# Side-chain replacements in a minibinder against CyaY

The binder covers a face of CyaY built from β-strands and bordered by loops and helical segments, where hydrophobic side chains lie among polar and charged ones. CyaY is an iron-sulfur cluster assembly protein, here from Gammaproteobacteria, and the 91-residue minibinder meets it with its first and third helices. Every structure and outcome described here is computed, not measured.

Target sequence: MKDHEYHALVDAFFQYVEDTIDESYPDIDCERAGGILTLVFENKTKVILNKQEPLHQIWVATRENGYHFELQGEQWTDNRFGLEIKALLGKACSDQSGEPVTFP

Starting binder sequence: SVEEEIRELVERALAYLTEAMIALARGEDAEEFLRRAEEVAEEADKKLRAAERAGGDREAGRKLRKAVDRSKELVREVERELEKRRRRARQ

Folding the sequences together gives this model.
Amino acid sequence: MKDHEYHALVDAFFQYVEDTIDESYPDIDCERAGGILTLVFENKTKVILNKQEPLHQIWVATRENGYHFELQGEQWTDNRFGLEIKALLGKACSDQSGEPVTFP
Amino acid sequence: SVEEEIRELVERALAYLTEAMIALARGEDAEEFLRRAEEVAEEADKKLRAAERAGGDREAGRKLRKAVDRSKELVREVERELEKRRRRARQ
Repeated sequence: MKDHEYHALVDAFFQYVEDTIDESYPDIDCERAGGILTLVFENKTKVILNKQEPLHQIWVATRENGYHFELQGEQWTDNRFGLEIKALLGKACSDQSGEPVTFP
Repeated sequence: SVEEEIRELVERALAYLTEAMIALARGEDAEEFLRRAEEVAEEADKKLRAAERAGGDREAGRKLRKAVDRSKELVREVERELEKRRRRARQ
């Protein structure tokens, strides 16, 4: 995968996350700065997504752990835990917001 | 080898950055982890510059340059985010 393809895919995914939060979860704030997307919850905890271009990965930090997602086919999958990125984000955002959050 | 030393330093910087980001996600102090990440990334950069001057495998050198540069960029991005939070807390 070339670097420009990586950026196109990840920027689209970050935009999808932002749009989902802005449309459906107004108590969660999105902050984007360069290659970092931060979700801020009312309890002041965060979920932080960041680009890791040299590895073609998306890194996600939650209150519980850090995850490193690689593109496997059409899904971003964490190689340590076997988690799919949207499922992980849904769980972390649900835990940290106190309301059910999903990324369809 | 010098290449392996640089890879190990980049891996350590990335591990410290992961810890810094988890601390930020928890609302905890990330400054020590971030400081250590910066120190290690700068050491990796210094060694890579020396290796580039000495010549060597161009493909391996290019991959290492990307990794070192991204590590330093990520340190700066996280530092900027932390500084914004300090300003908000003072206001």

Each variant is compared with the template, the best design so far, which is initially the starting binder. Replaced residues always belong to the binder.

## Tyrosine in place of Ile22

Ile22, in helix 1, rests against the target's Asn65 and Gly66. With tyrosine here, the variant is expected to be a far weaker binder. It has no reliable placement on CyaY, perhaps because the ring needs more room than this site offers.

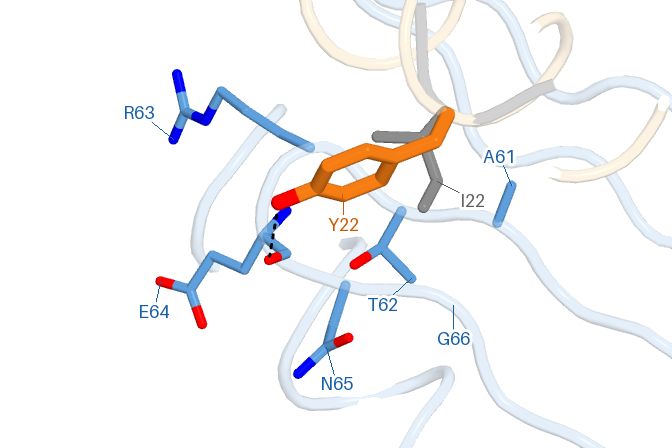
Tyrosine (orange) in place of Ile22 (gray), with target residues Ala61 through Gly66 in blue. Only one of the repeated predictions is pictured each time, with dashes for its possible hydrogen bonds; a bond that most other predictions lack is treated as absent in the text.

## Tyrosine in place of Leu24

Leu24, also in helix 1, only grazes the target's Lys46 and Ile48. Tyrosine leaves predicted binding about the same and is not kept. The ring lies against both residues, while binder Arg85 leaves target Lys46 for a salt bridge with Glu31. Fuller packing here apparently brings little net benefit.

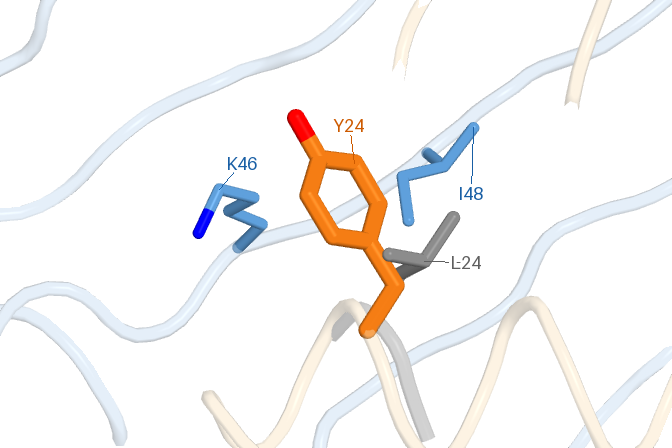
Tyrosine in place of Leu24, beside target Lys46 and Ile48.

## Tyrosine in place of Met21, lysine in place of Arg88

Met21 in helix 1 lies across the target's Ile48, Asn50 and Ala61, and Arg88 in helix 3 pairs with its Glu31. A much weaker binder is expected from this combination, and no dependable complex emerges. A rigid ring may fit the strands less well than flexible methionine, but the two effects cannot be separated.

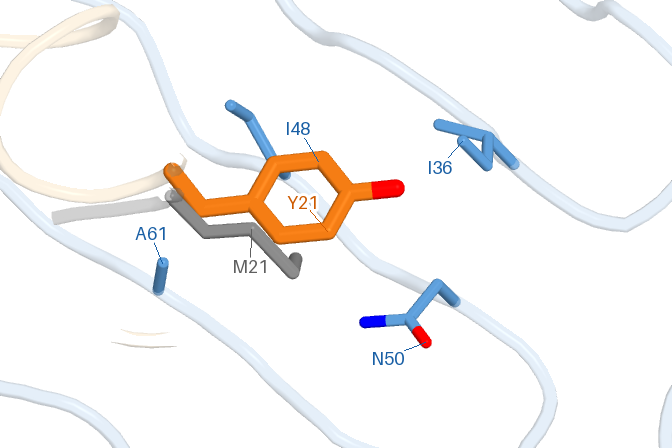
Tyrosine in place of Met21, overlaid on the template's pose, with target Ile36, Ile48, Asn50 and Ala61.

## Leucine in place of Arg26, glutamate in place of Arg85

Arg26 ends helix 1, leaning on target Arg63 and hydrogen-bonding to its backbone. Arg85, in helix 3, touches the similarly charged target Lys46. The variant is expected to bind far more weakly, and its position is uncertain. Although glutamate should remove a repulsion, leucine cannot make the side-chain hydrogen bond; either replacement could contribute to the loss.

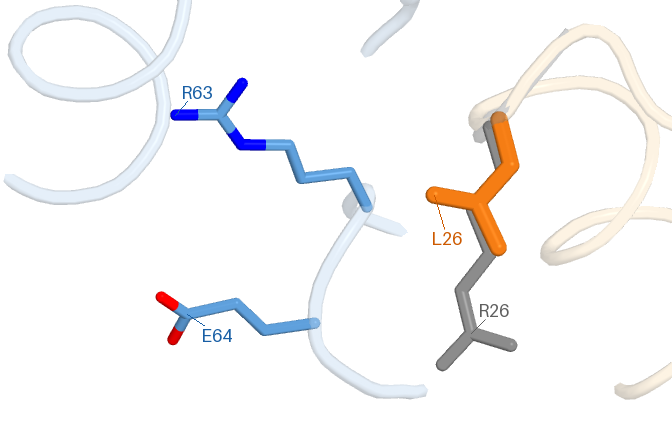
Leucine in place of Arg26, near target Arg63 and Glu64.

## Histidine in place of Lys66

Lys66, in helix 3, forms a salt bridge with target Asp3. The histidine variant is expected to be neither a stronger nor a weaker binder, so lysine stays. Histidine hydrogen-bonds to target Glu53 and touches Pro54, while binder Arg88 loses its bridge to Glu31. The gains and losses plausibly cancel.

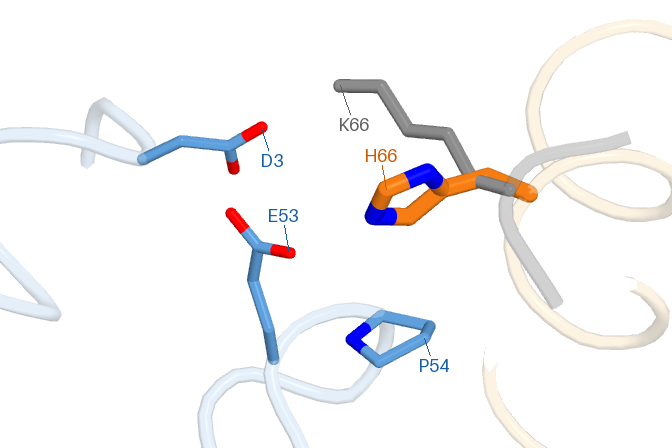
Histidine in place of Lys66, with target Asp3, Glu53 and Pro54.

## Aspartate in place of Glu77, glutamine in place of Glu81

In helix 3, Glu77 brushes the target's Gly35 and Ile36, and Glu81 sits near the like charge of its Glu31. Expected binding hardly changes, and neither replacement is retained. Asp77 remains peripheral, Gln81 hydrogen-bonds to target Thr38, and binder Ala25 shifts some packing from target Ala61 to Lys46. The repulsion that glutamine removes may have been mild.

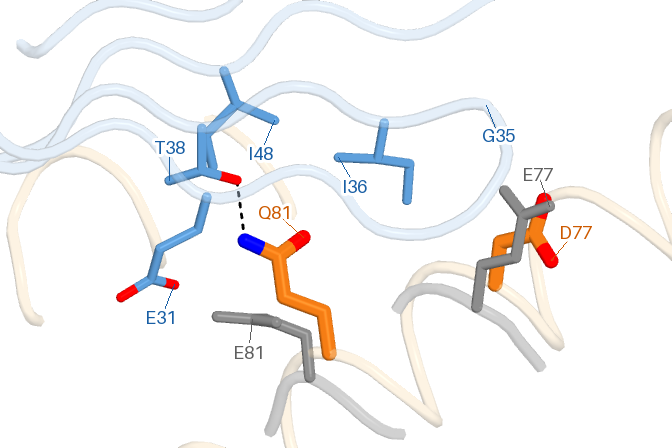
Aspartate in place of Glu77 and glutamine in place of Glu81, with target Glu31, Gly35, Ile36 and Thr38.

## Asparagine in place of Leu74

Leu74, in helix 3, makes glancing contact with target Asn50 and Gln52. With asparagine, a comparable binder is expected, and the template stands. Asn74 lies against Gln52 and hydrogen-bonds to it, and binder Leu17 and Met21 reach target Trp59. The cost of stripping water from an amide may offset these additions.

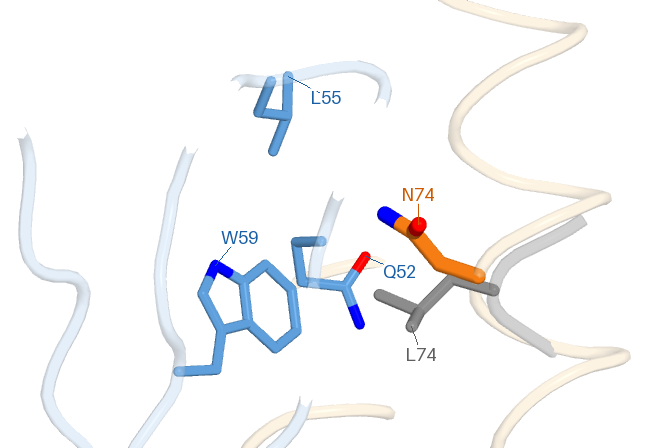
Asparagine in place of Leu74, with the template overlaid on the new pose, near target Gln52, Leu55 and Trp59.

## Serine in place of Ile22

Serine puts a small polar group where Ile22 meets target Asn65 and Gly66. This variant is expected to be a much weaker binder, with no well-defined docking position. Taken with the tyrosine result, this suggests that the site needs a hydrophobic side chain of moderate size.

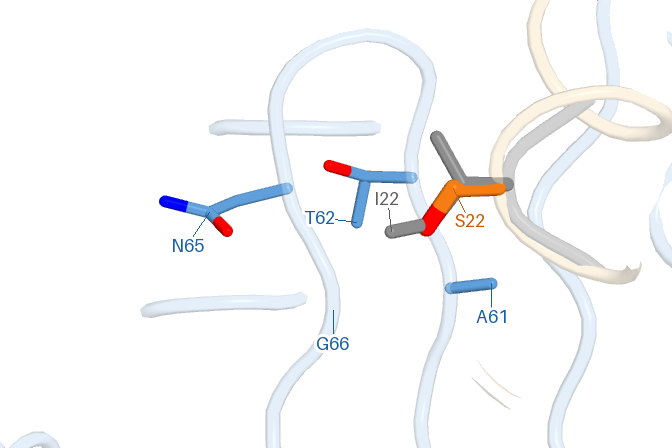
Serine in place of Ile22, with target Ala61, Thr62, Asn65 and Gly66.

## Valine in place of Ala25

Ala25, in helix 1, nestles against target Ala61 and Thr62, and its backbone hydrogen-bonds to that of target Lys46. Valine is expected to make a far weaker binder, and the complex cannot be modelled with confidence. Where backbones approach so closely, even a small branched side chain could force them apart.

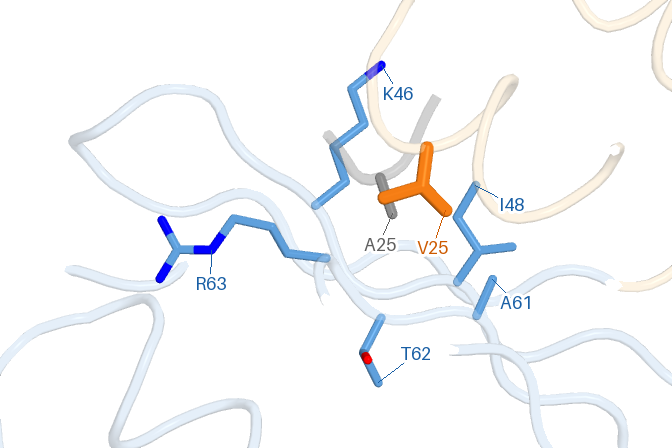
Valine in place of Ala25, among target Lys46, Ile48, Ala61 and Thr62.

## Glutamine in place of Arg26

Arg26, which holds the backbone of target Arg63, now changes alone. A weaker binder is expected with glutamine, and its contacts are uncertain. Glutamine can donate hydrogen bonds, but it is shorter and uncharged, so it may engage this loop less effectively.

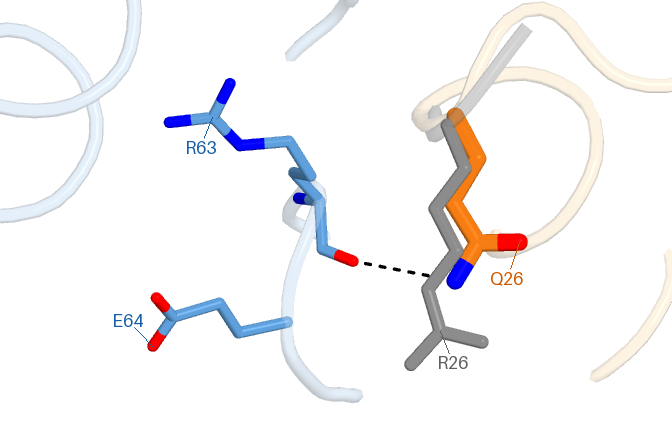
Glutamine in place of Arg26, beside target Arg63 and Glu64.

## Glycine in place of Ala25

Glycine removes the methyl group from Ala25, next to target Ala61 and Thr62. Predicted binding falls sharply, leaving no trustworthy arrangement of the pair. Since valine also fares badly, the methyl probably fills a small space closely. Glycine's flexibility may also loosen the helix.

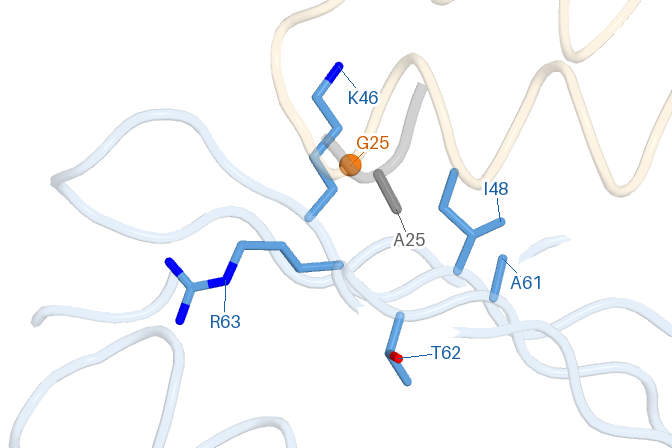
Glycine in place of Ala25, with target Lys46, Ile48, Ala61 and Thr62.

## Glutamine in place of Ala25, glutamate in place of Arg26

These neighbors hydrogen-bond to the target backbone at Lys46 and Arg63, respectively. The double replacement is expected to give a far weaker binder, and its placement is unresolved. Crowding at position 25 and loss of a side-chain donor at 26 are both plausible causes.

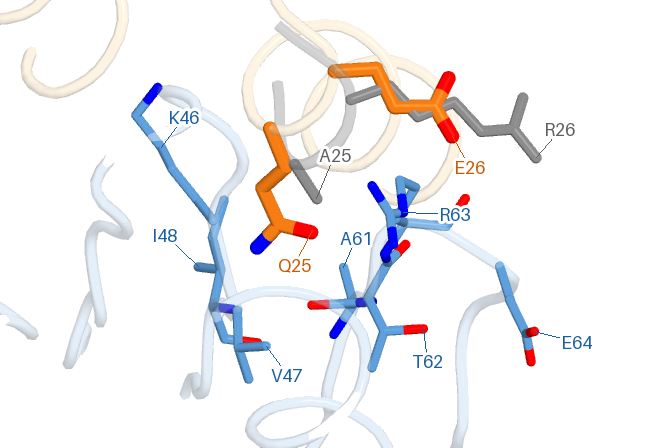
Glutamine in place of Ala25 and glutamate in place of Arg26, overlaid on the template's pose, with target Lys46, Ala61, Thr62 and Arg63.

## Asparagine in place of Gly27

Gly27, in the loop after helix 1, has no consistent contact with CyaY. The asparagine variant is expected to be a stronger binder and becomes the template. Asn27 rests against target Lys44, and binder Leu24 gains a backbone hydrogen bond to target Lys46. The replacement may help seat the helix end against the strand.

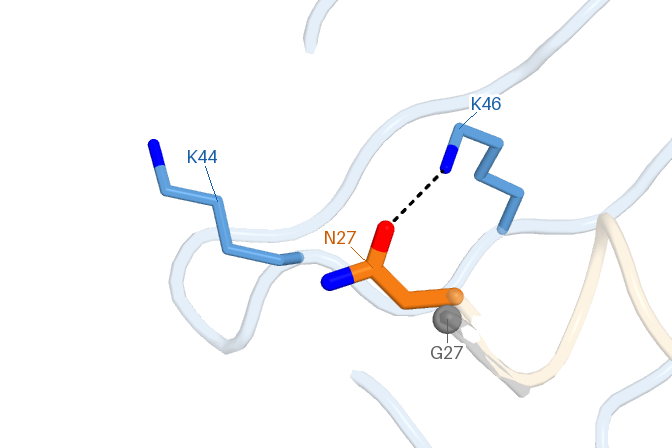
Asparagine in place of Gly27, with target Lys44 and Lys46.

## Aspartate in place of Glu81

In this template, Glu81 just skims target Ala33. Shortening it to aspartate makes no appreciable difference to expected binding, so glutamate remains. Asp81 has the same charge and the same faint contact, which probably explains the indifference.

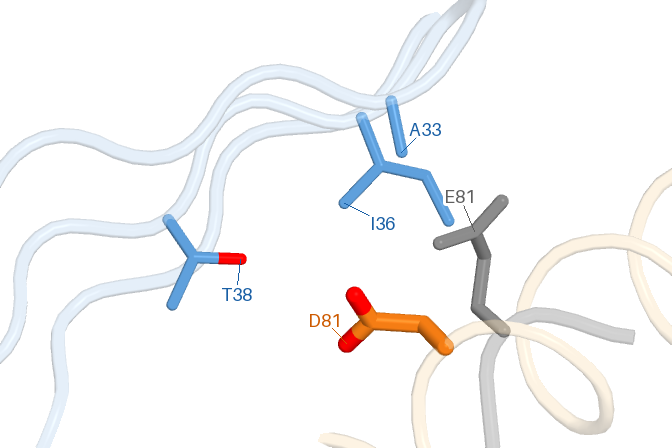
Aspartate in place of Glu81, near target Ala33, Ile36 and Thr38.

## Tyrosine in place of Ala25, glutamate in place of Arg88

Ala25 still meets target Lys46, Ala61 and Thr62, whereas Arg88 now scarcely reaches Glu31. Together the replacements are expected to yield a much weaker binder, without a convincing bound position. Crowding by tyrosine would fit the other results at position 25, though Glu88 could also repel target Glu31.

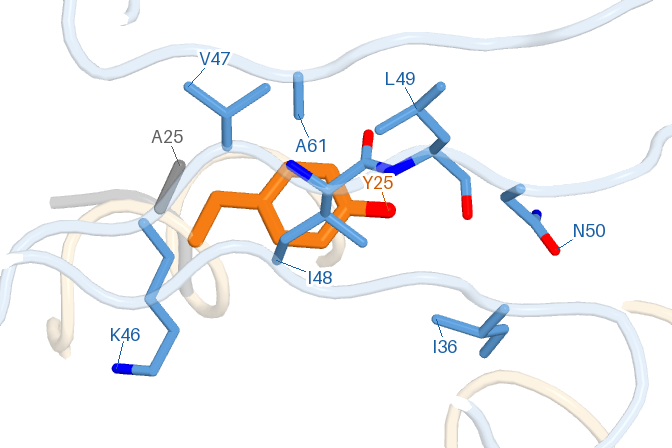
Tyrosine in place of Ala25, overlaid on the template's pose, with target Lys46, Ile48, Asn50 and Ala61.

## Tryptophan in place of Ala25

Tryptophan brings the largest side chain to Ala25's site beside target Ala61 and Thr62. The variant is expected to be a far weaker binder. No reliable complex is predicted, most likely because the indole cannot fit while the backbones stay hydrogen-bonded.

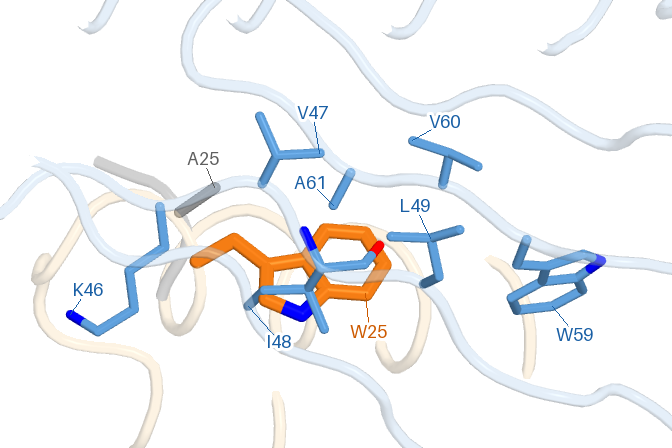
Tryptophan in place of Ala25, overlaid on the template's pose, with target Lys46, Ile48, Trp59 and Ala61.

## Leucine in place of Thr18

Thr18, in helix 1, lightly contacts target Trp59, Gly66 and His68. Leucine is expected to give an equally strong binder, more or less, and is not carried forward. It fits more closely against those same residues, suggesting that extra hydrophobic contact alone adds little here.

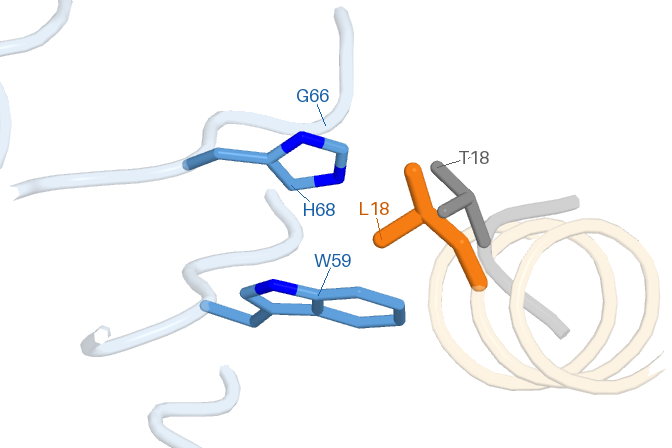
Leucine in place of Thr18, with target Trp59, Gly66 and His68.

## Histidine in place of Arg70, arginine in place of Glu73

In helix 3, Arg70 lies against target Pro54, and Glu73 has no lasting partner on CyaY. A far stronger binder is expected, and both replacements join Asn27 in the template.

His70 keeps the Pro54 contact while touching and hydrogen-bonding to target Gln52, and Arg73 forms a salt bridge with target Glu53. Farther along, binder Leu74 meets target Ile36 and binder Lys84 pairs with Glu31, although Ala25 loses contact with target Ala61. Better polar and charge matching may settle the whole helix, but neither replacement can be credited alone.

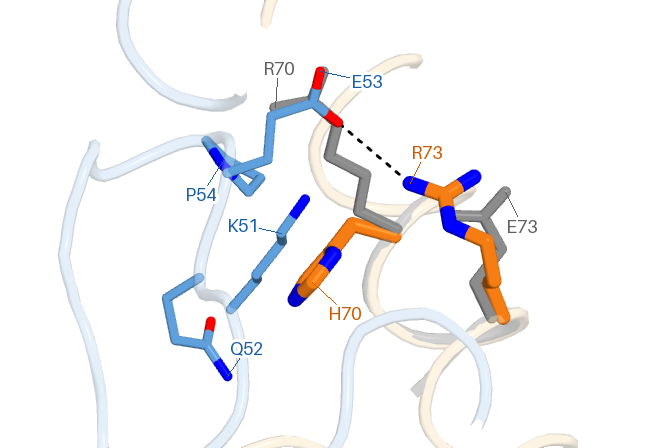
Histidine in place of Arg70 and arginine in place of Glu73, with the earlier binder overlaid on the new pose, beside target Lys51 through Pro54.

## Glutamate in place of Thr18

Thr18 now has only a slight contact with target Trp59. With glutamate, the design is expected to be a stronger binder, and the replacement is kept. Glu18 lies along target Trp59 and His68 and hydrogen-bonds to the histidine. Binder Ile22 gains contact with target Ala61, and Glu77 bonds to the backbone of target Gly35, while Arg85 loses its salt bridge to Glu31 and its packing against Lys46.

Glutamate's methylenes can pack while its carboxylate accepts a hydrogen bond. That may explain why it helps where leucine does not, although the two are tested on different templates.

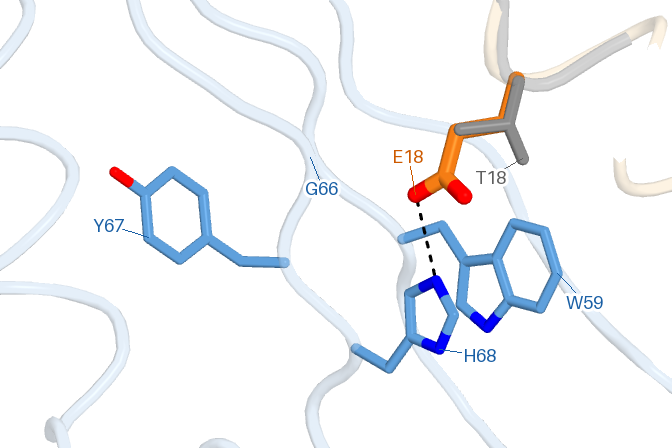
Glutamate in place of Thr18, with target Trp59, Gly66, Tyr67 and His68.

## The resulting design

The best design overall carries Glu18, Asn27, His70 and Arg73. It is expected to be a far stronger binder than the starting design, and its interface is predicted with confidence.

Final binder sequence: SVEEEIRELVERALAYLEEAMIALARNEDAEEFLRRAEEVAEEADKKLRAAERAGGDREAGRKLRKAVDHSKRLVREVERELEKRRRRARQ

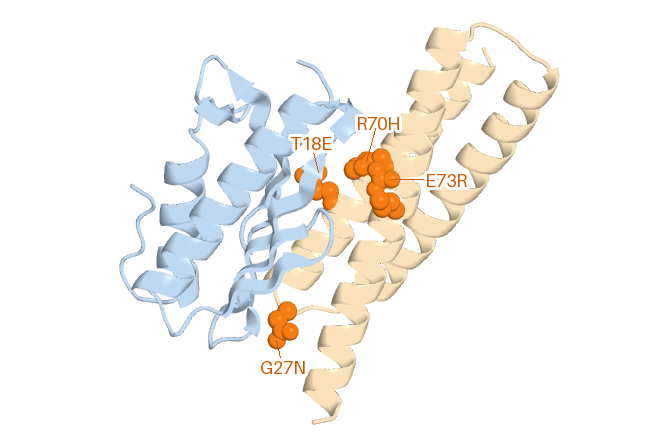
The whole final complex, with CyaY in pale blue, the binder in pale orange and side chains that differ from the start as orange spheres.

## What CyaY wants from a binder

Along helix 1, the predictions favor a close fit: alanine at 25, where the backbone meets target Lys46, a medium-sized hydrophobic residue such as isoleucine at 22, and arginine at 26 to reach the backbone of target Arg63. Binder Leu14 and Met21 cover target Trp59 and Ile48, respectively, though neither is tested alone.

Around this core, they favor polar side chains with specific partners: glutamate at 18 for target His68, asparagine at 27 beside target Lys44, and histidine at 70 together with arginine at 73 for target Gln52, Glu53 and Pro54. The replacements tried at binder positions 24, 66, 74, 77 and 81 change predicted binding little, even when they add contacts.

The predictions argue against enlarging Ala25 or removing its methyl, putting a bulky ring or a small polar group at 22, and giving up the arginine at 26.